Substitutions in a minibinder designed against dTDP-4-dehydrorhamnose reductase

The target was dTDP-4-dehydrorhamnose reductase from Parachlamydiaceae, modelled with this sequence: MKKIWICGASGMLGSHFKRLLTDRQIPFIGNDYRDIDITQLDQVSDFVRVQKISHIINCAAYTQVDKAEAEMKQAYLVNAVGPHHLGIAGRRHGARVIHFSTDYVFDGKGRSPYTEDHSCTPMGAYGMSKLAGEMKLLDEHEYSCIIRTSWLFGLPGKNFVETMLRLMNEKEQLRIVSDQIGRPTYCQDLAEAALNLLDEEGIYHFANAFETSWYQFAKEIYRQGQEMRLIRKDCHLEPIASHEYPTPAQRPAYSTLSTKKIESQLGRTPRPWQEALADYLVSYKKYQETQQSG

The starting design was an 86-residue minibinder: SLQDKLQRKALDLVADIIFSDEIDDLVDDDDELPVIESKMDFEWSEDGNRLSVKMTLDFFKVNIKNPDVRELIVTKEYTLEVSSRN

Predicted starting complex, target first:
Amino acid sequence: MKKIWICGASGMLGSHFKRLLTDRQIPFIGNDYRDIDITQLDQVSDFVRVQKISHIINCAAYTQVDKAEAEMKQAYLVNAVGPHHLGIAGRRHGARVIHFSTDYVFDGKGRSPYTEDHSCTPMGAYGMSKLAGEMKLLDEHEYSCIIRTSWLFGLPGKNFVETMLRLMNEKEQLRIVSDQIGRPTYCQDLAEAALNLLDEEGIYHFANAFETSWYQFAKEIYRQGQEMRLIRKDCHLEPIASHEYPTPAQRPAYSTLSTKKIESQLGRTPRPWQEALADYLVSYKKYQETQQSG
Amino acid sequence: SLQDKLQRKALDLVADIIFSDEIDDLVDDDDELPVIESKMDFEWSEDGNRLSVKMTLDFFKVNIKNPDVRELIVTKEYTLEVSSRN
């Protein structure tokens, strides 16, 4: 009998898992670090044992790429030590672990989609902490499932789509990087894929279909946002190069993940990111209306 | 694989560095961020039974307001090696 524990349940991805499991009437417990801190082994191990958890879905992560450089110890504790503890608890008590990782495990200098077999050469603190978590989890619990994703968006929480919607209503012009290539990923689609892999093992990549740039992603957000009346102002979108928008941590120029392995496992391809974006915007509009009706 | 074993050794070394006093001493100004950048160069032995990596860690001081202005503080180089068993 399945009993799922969602770590980081109030975060962006965790919220999508809660709604999905509720809709499918699958038993789960969702909580956050204030209830169960995954960096504390005894808390994790006791919880899995007492609650008879059969599957751990780890949505807990330190996700601030630039801030990870300033807080390397904290990023490592959450992103590496946390998954390590989940592996220990899962092995001890017979629970499966599904963990989420990142395209930042690669150096971003490739010219073709990264496969799961591609050598990981992270360049910064965030990527190194996530890769360490992958390896420490698998060392303790070899049957774990790890899903690497990229450019994640969902509801609720801060993400590129939410940021673009807000700024496009506030600004007459936005300058958006156009030379960074990757694949957007909608949390709903990622969560659905992960549920189909609950009893699988190994490393998979998942992202919505087709690569794009941040600039082209923004253009589509603008087009669909205007069509749905979520964007009510004219806003000019200017493409710029990465050097015109410097960040403390380097961003990969090319981070497109190959999803052929998970496609074979699922028997289908991920839908186009443009279709996933449309579904996000429907949910976003509904969420906005709920906030206005007090 | 030998590459997986070597990668694990490299990441364990990085963890030791992160939890050492070396990170604490990199910057002491609220306007600056420490940034680590790594590079790994793998090399197989002639007989294919050994794999080594030269890991270069560059530690930068980066200004929060002007991130394109960065100062290299120190470069650390490490060579790690693993070999196959008979």

All structures and effects on binding described here were inferred by computation, not observed in experiments.

The first mutant introduced D12S and D68S into the starting design, and predicted affinity decreased. D12, in the binder's first helix, had formed a salt bridge with target K136, whereas the short, neutral serine only grazed K136 and M135. At binder loop position 68, serine lay against target P246 as aspartate had. The lost charge pair was therefore the likelier cause, although hydrogen bonds from binder Q3 and Q7 also disappeared.

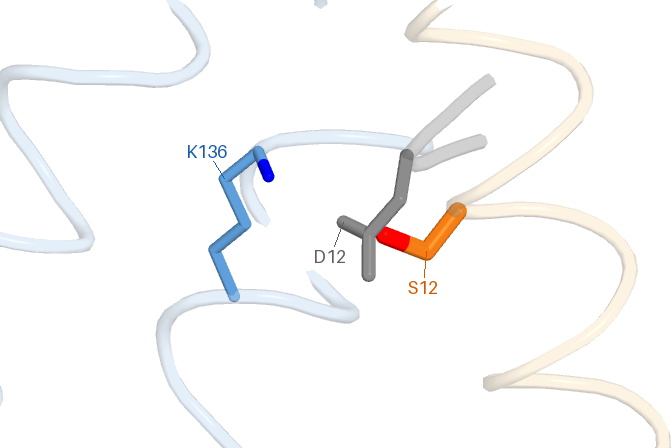
D12S near target K136, with the old binder laid onto the new pose, the old side chain in gray, the new one in orange and the target residue in blue. Each close-up shows one of several predicted models, with close polar atoms joined by dashes; some don't hold up in repeat predictions, and the text doesn't count them.

With D24Y and E37R, the binder was far less likely to bind, by the model, than the starting design, which remained the current lead. Binder loop residue D24 had formed a salt bridge with target K73, and E37, in the binder's first strand, had brushed target M123 and Q250. The mutant could not be placed reliably, so its contacts were unknown. Removing a negative charge beside the lysine may have contributed.

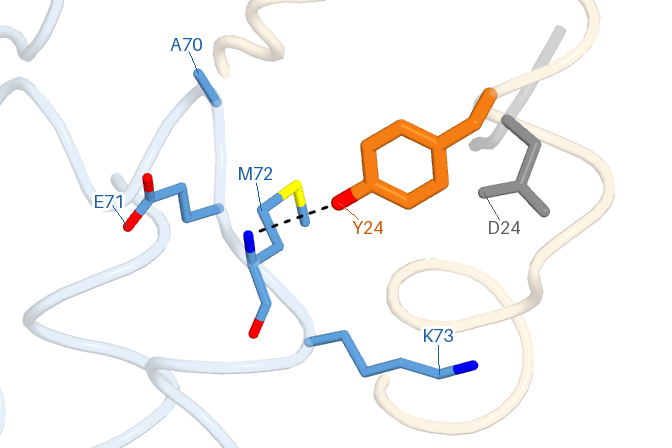
D24Y with target A70, E71, M72 and K73.

Combining P34S and E37L also sharply reduced predicted binding. In the current lead, P34 of the first strand rested against target A70. Proline restricts the backbone, and serine may have loosened this stretch, but the model gave no dependable arrangement of the complex, and the effect could not be separated from that of leucine at binder position 37.

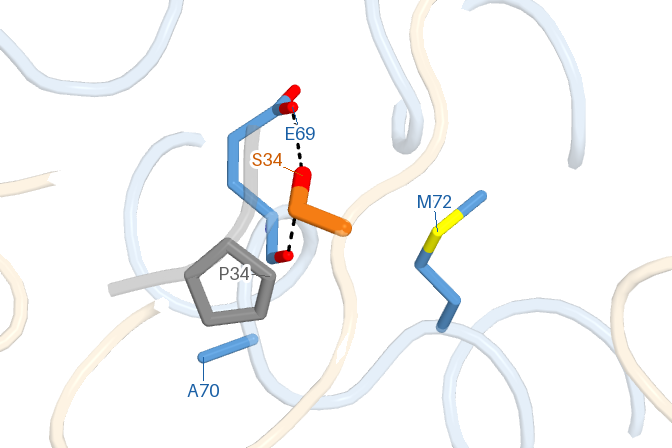
P34S with target E69, A70 and M72.

R8L together with D24V was expected to reduce affinity. Leucine at position 8 of the first helix kept the arginine's contacts with target M135 and D139 but could not reproduce its salt bridge to D139. Valine at binder position 24 gave up the salt bridge to target K73 and made no lasting contact. The binder shifted, separating its L33 from target A70 and P248, which suggested that one or both charge pairs had helped to orient it.

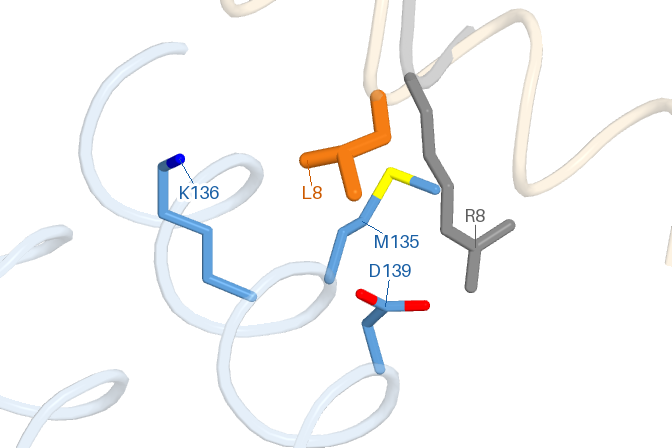
R8L with target M135, K136 and D139.

The next mutant carried I18Y and D24S, and its predicted affinity decreased. I18, in the binder's first helix, had lain against target M72 and K73; the larger tyrosine kept M72 but met A125 and M128 in place of K73. Binder S24 only skimmed target K73, with no salt bridge. The binder moved, bringing its A15 and F19 against target M128, but the new packing apparently did not make up for the polar interactions lost.

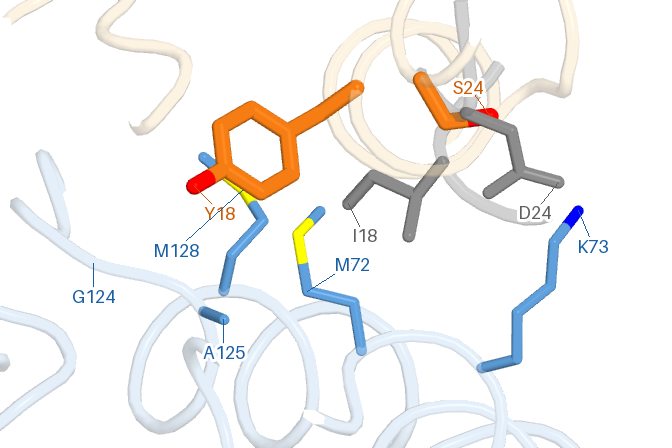
I18Y and D24S with target M72, K73, A125 and M128, the old binder superimposed on the new pose.

Predicted binding was greatly reduced by R8H and L11Y. L11, in the binder's first helix, had sat in a nonpolar patch formed by target L131, A132 and M135. Tyrosine may have been too large or polar for that site, and histidine, short and mostly neutral, would be a poor replacement for arginine opposite target D139. Both explanations were tentative because the mutant's position on the target was uncertain.

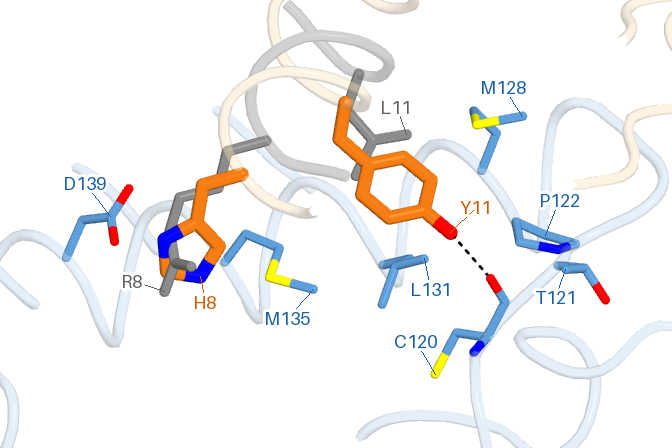
L11Y and R8H with target residues including M128, L131, M135 and D139.

Q3M and E37I made binding much less likely, by the model. Q3, in the binder's first helix, had formed a hydrogen bond to target S119, for which methionine is poorly suited, while isoleucine removed the charge at binder position 37. No trustworthy complex emerged, so contacts could not explain the size of the decline.

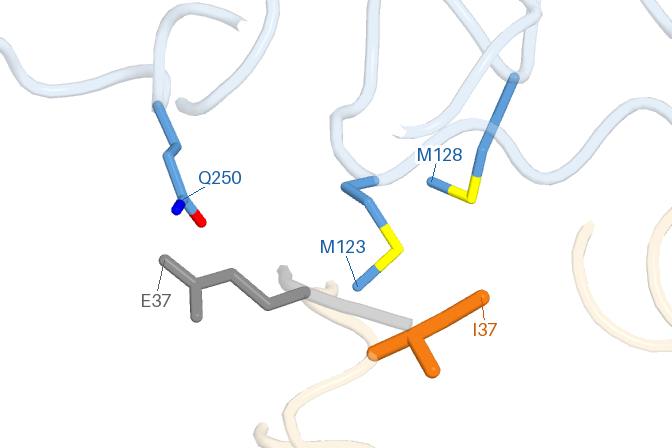
E37I with target M123, M128 and Q250.

With D4N and S38N, predicted affinity increased. In the first strand, binder N38 preserved the serine's hydrogen bond to the backbone of target P122 and its main-chain pairing with M123, while adding side-chain packing against M123 and M128. Nearby, binder I36 gained contact with target G124. In the first helix, N4 lightly touched target M135, where D4 had made no stable contact. The fuller fit at position 38 seemed the more probable source of the gain, although neither substitution was tested alone. This mutant became the current lead.

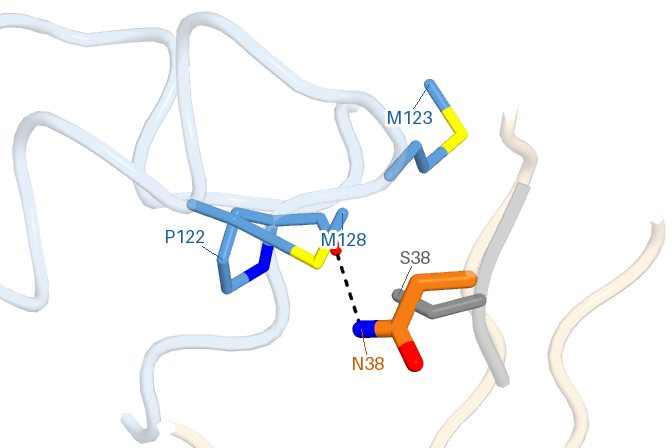
S38N with target P122, M123 and M128.

Adding I36F and E37R to that lead caused a large decrease in predicted affinity. I36, in the binder's first strand, had made a backbone hydrogen bond to target E69 and contacted M72, G124, A125 and M128. Phenylalanine reached target M123 but lost both the hydrogen bond and M72, suggesting that the ring disturbed the seating of the strand. Binder E37 formed a hydrogen bond to target Q250 in the current lead, and arginine left only glancing contact there.

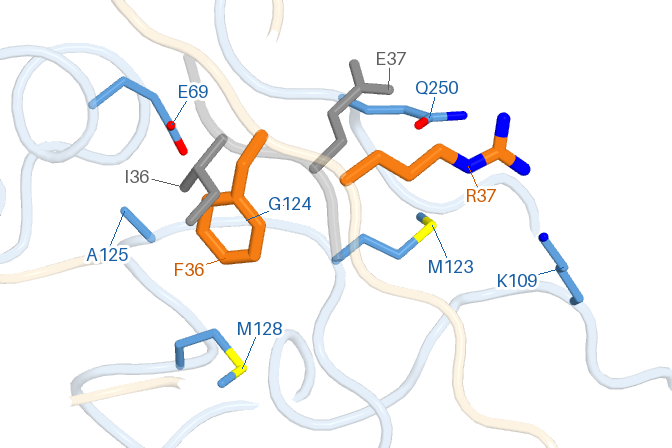
I36F and E37R with target residues including E69, M123, M128 and Q250.

N4I and P34H were expected to reduce affinity substantially. Isoleucine at binder position 4 touched target M135 as lightly as asparagine had, but histidine at position 34 lost the proline's contact with target A70 and found no stable replacement. The binder changed position, and its I36 withdrew from target G124, A125 and M128. As with P34S, the result was consistent with proline helping to hold the strand in place.

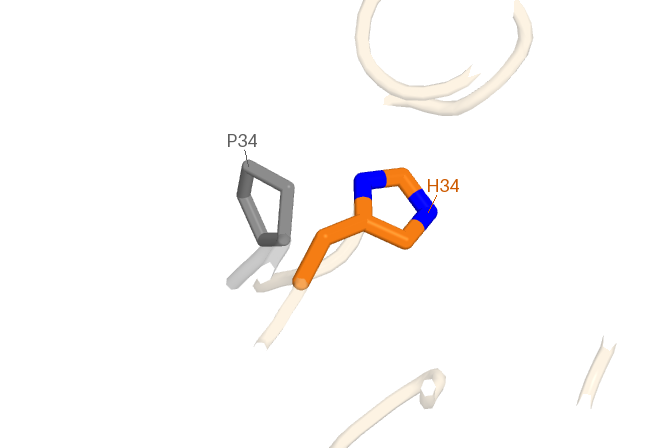
P34H with the old binder laid onto the new pose and no target residue near enough to be drawn.

Predicted binding was improved by Q7M and I36L. In the first helix, methionine gave up the glutamine's hydrogen bond to the backbone of target C120 but stayed against L131 and M135, a nonpolar surface that it plausibly suited better. Unlike phenylalanine, leucine at binder position 36 kept the backbone hydrogen bond to target E69, although its packing narrowed to M128. The hydrogen bond from binder Q3 to target S119 was also lost, so the contacts alone did not account for the gain. Both substitutions joined the current lead.

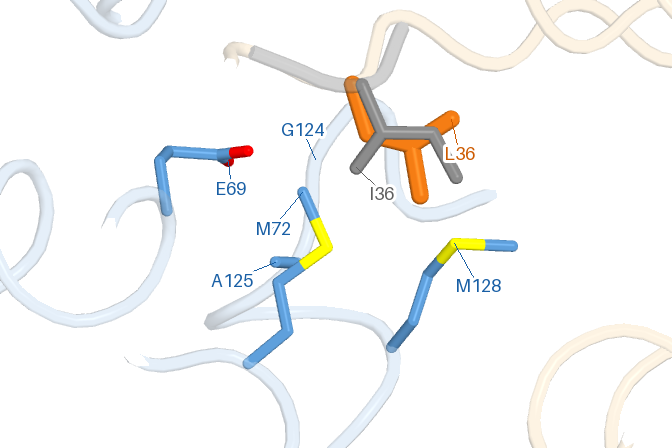
I36L with target E69, M72, G124, A125 and M128.

The mutant bearing L11P and V35I was far less likely to bind, by the model, than the current lead. Binder P11 still met target M128, L131 and A132, and I35 in the first strand added target A249 to the valine's contacts with E69 and P248. These contacts offered no explanation. Proline lacks the amide hydrogen needed for helical hydrogen bonding, so a weakened first helix was a reasonable inference.

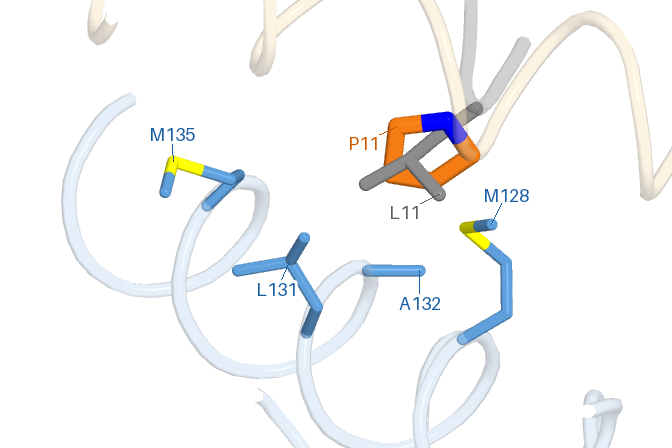
L11P with target M128, L131, A132 and M135.

L33M and D68A were expected to enhance affinity. In the current lead, L33 of the first strand contacted only target A70; the longer, flexible methionine also reached E69 and P248. Binder L36 regained contact with target M72. Alanine at binder position 68 stayed against target P246, as aspartate and serine had, indicating that this contact needed no charge. The methionine's wider reach may have produced the gain, though removing a charge beside a nonpolar proline could also have helped. Both substitutions were carried forward.

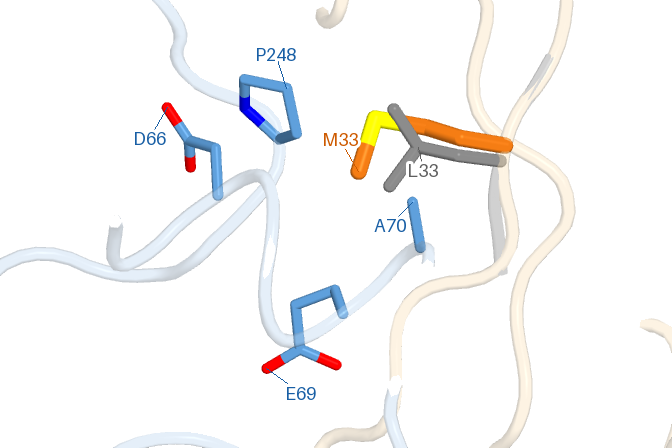
L33M with target D66, E69, A70 and P248.

With I18M and D25T, predicted affinity decreased steeply. Binder M18 kept the isoleucine's contact with target M72, reached Y76 and M128, and made a backbone hydrogen bond to K73. Binder loop position 25 had no persistent contact before or after. The binder shifted, however, and its M33 lost target E69 and A70. As with I18Y, new contacts at position 18 seemed to come at the expense of the fit elsewhere, and the mutant was not kept.

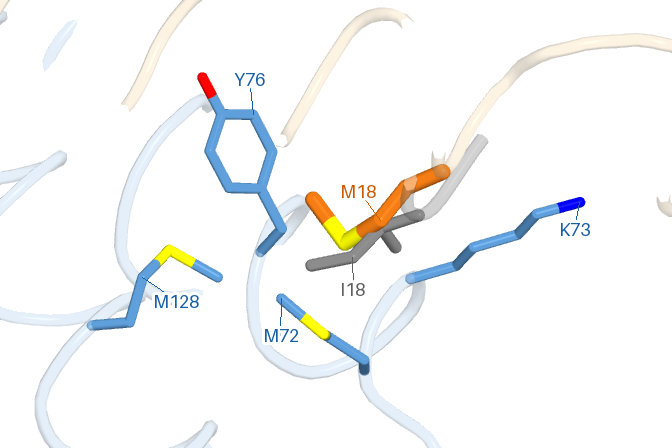
I18M with target M72, K73, Y76 and M128.

The best design overall combined D4N, Q7M, L33M, I36L, S38N and D68A. Its predicted binding was greatly improved over the starting design, and its interface was modelled with confidence. Its sequence was: SLQNKLMRKALDLVADIIFSDEIDDLVDDDDEMPVLENKMDFEWSEDGNRLSVKMTLDFFKVNIKNPAVRELIVTKEYTLEVSSRN

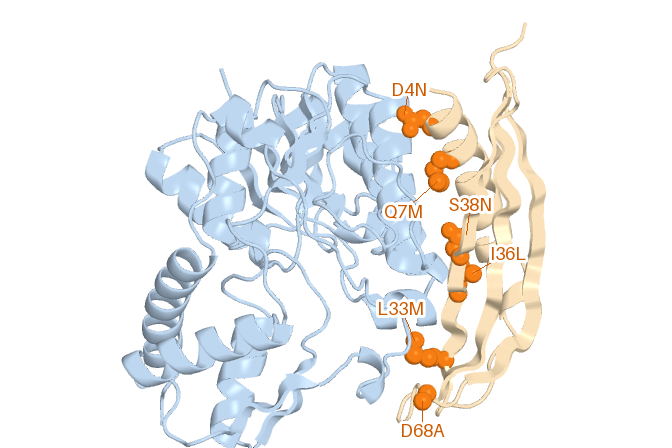
The whole final complex, with the target in pale blue, the binder in pale orange and the side chains that differ from the start as orange spheres.

Taken together, the predictions favored a first helix with a nonpolar face: binder M7, L11 and V14 covered the patch of target M128, L131, A132 and M135, while binder A15, I18 and F19 covered target M72, K73, Y76 and L77. They also favored complementary charges around that face, pairing binder R8, D12 and D24 with target D139, K136 and K73, respectively. Along the first strand, the preferred design had a flexible methionine at 33, proline at 34, an aliphatic residue at 36 that preserved the backbone hydrogen bond to target E69, glutamate at 37 beside target Q250, and an asparagine at 38 that both packed and formed hydrogen bonds at target P122 and M123. Binder V62, P67, A68 and R70 engaged the target loop from P246 to P248, with a small neutral side chain sufficient at 68.

The predictions disfavored mutants that removed a salt bridge, replaced binder P34 or E37, or placed tyrosine or proline at 11, tyrosine or methionine at 18, or phenylalanine at 36. Because substitutions always came in pairs, each positional preference remained an inference. In general, the model favored modest changes that refined the fit while leaving the binder in place, and every mutant that settled into a shifted position had lower predicted affinity despite its new contacts.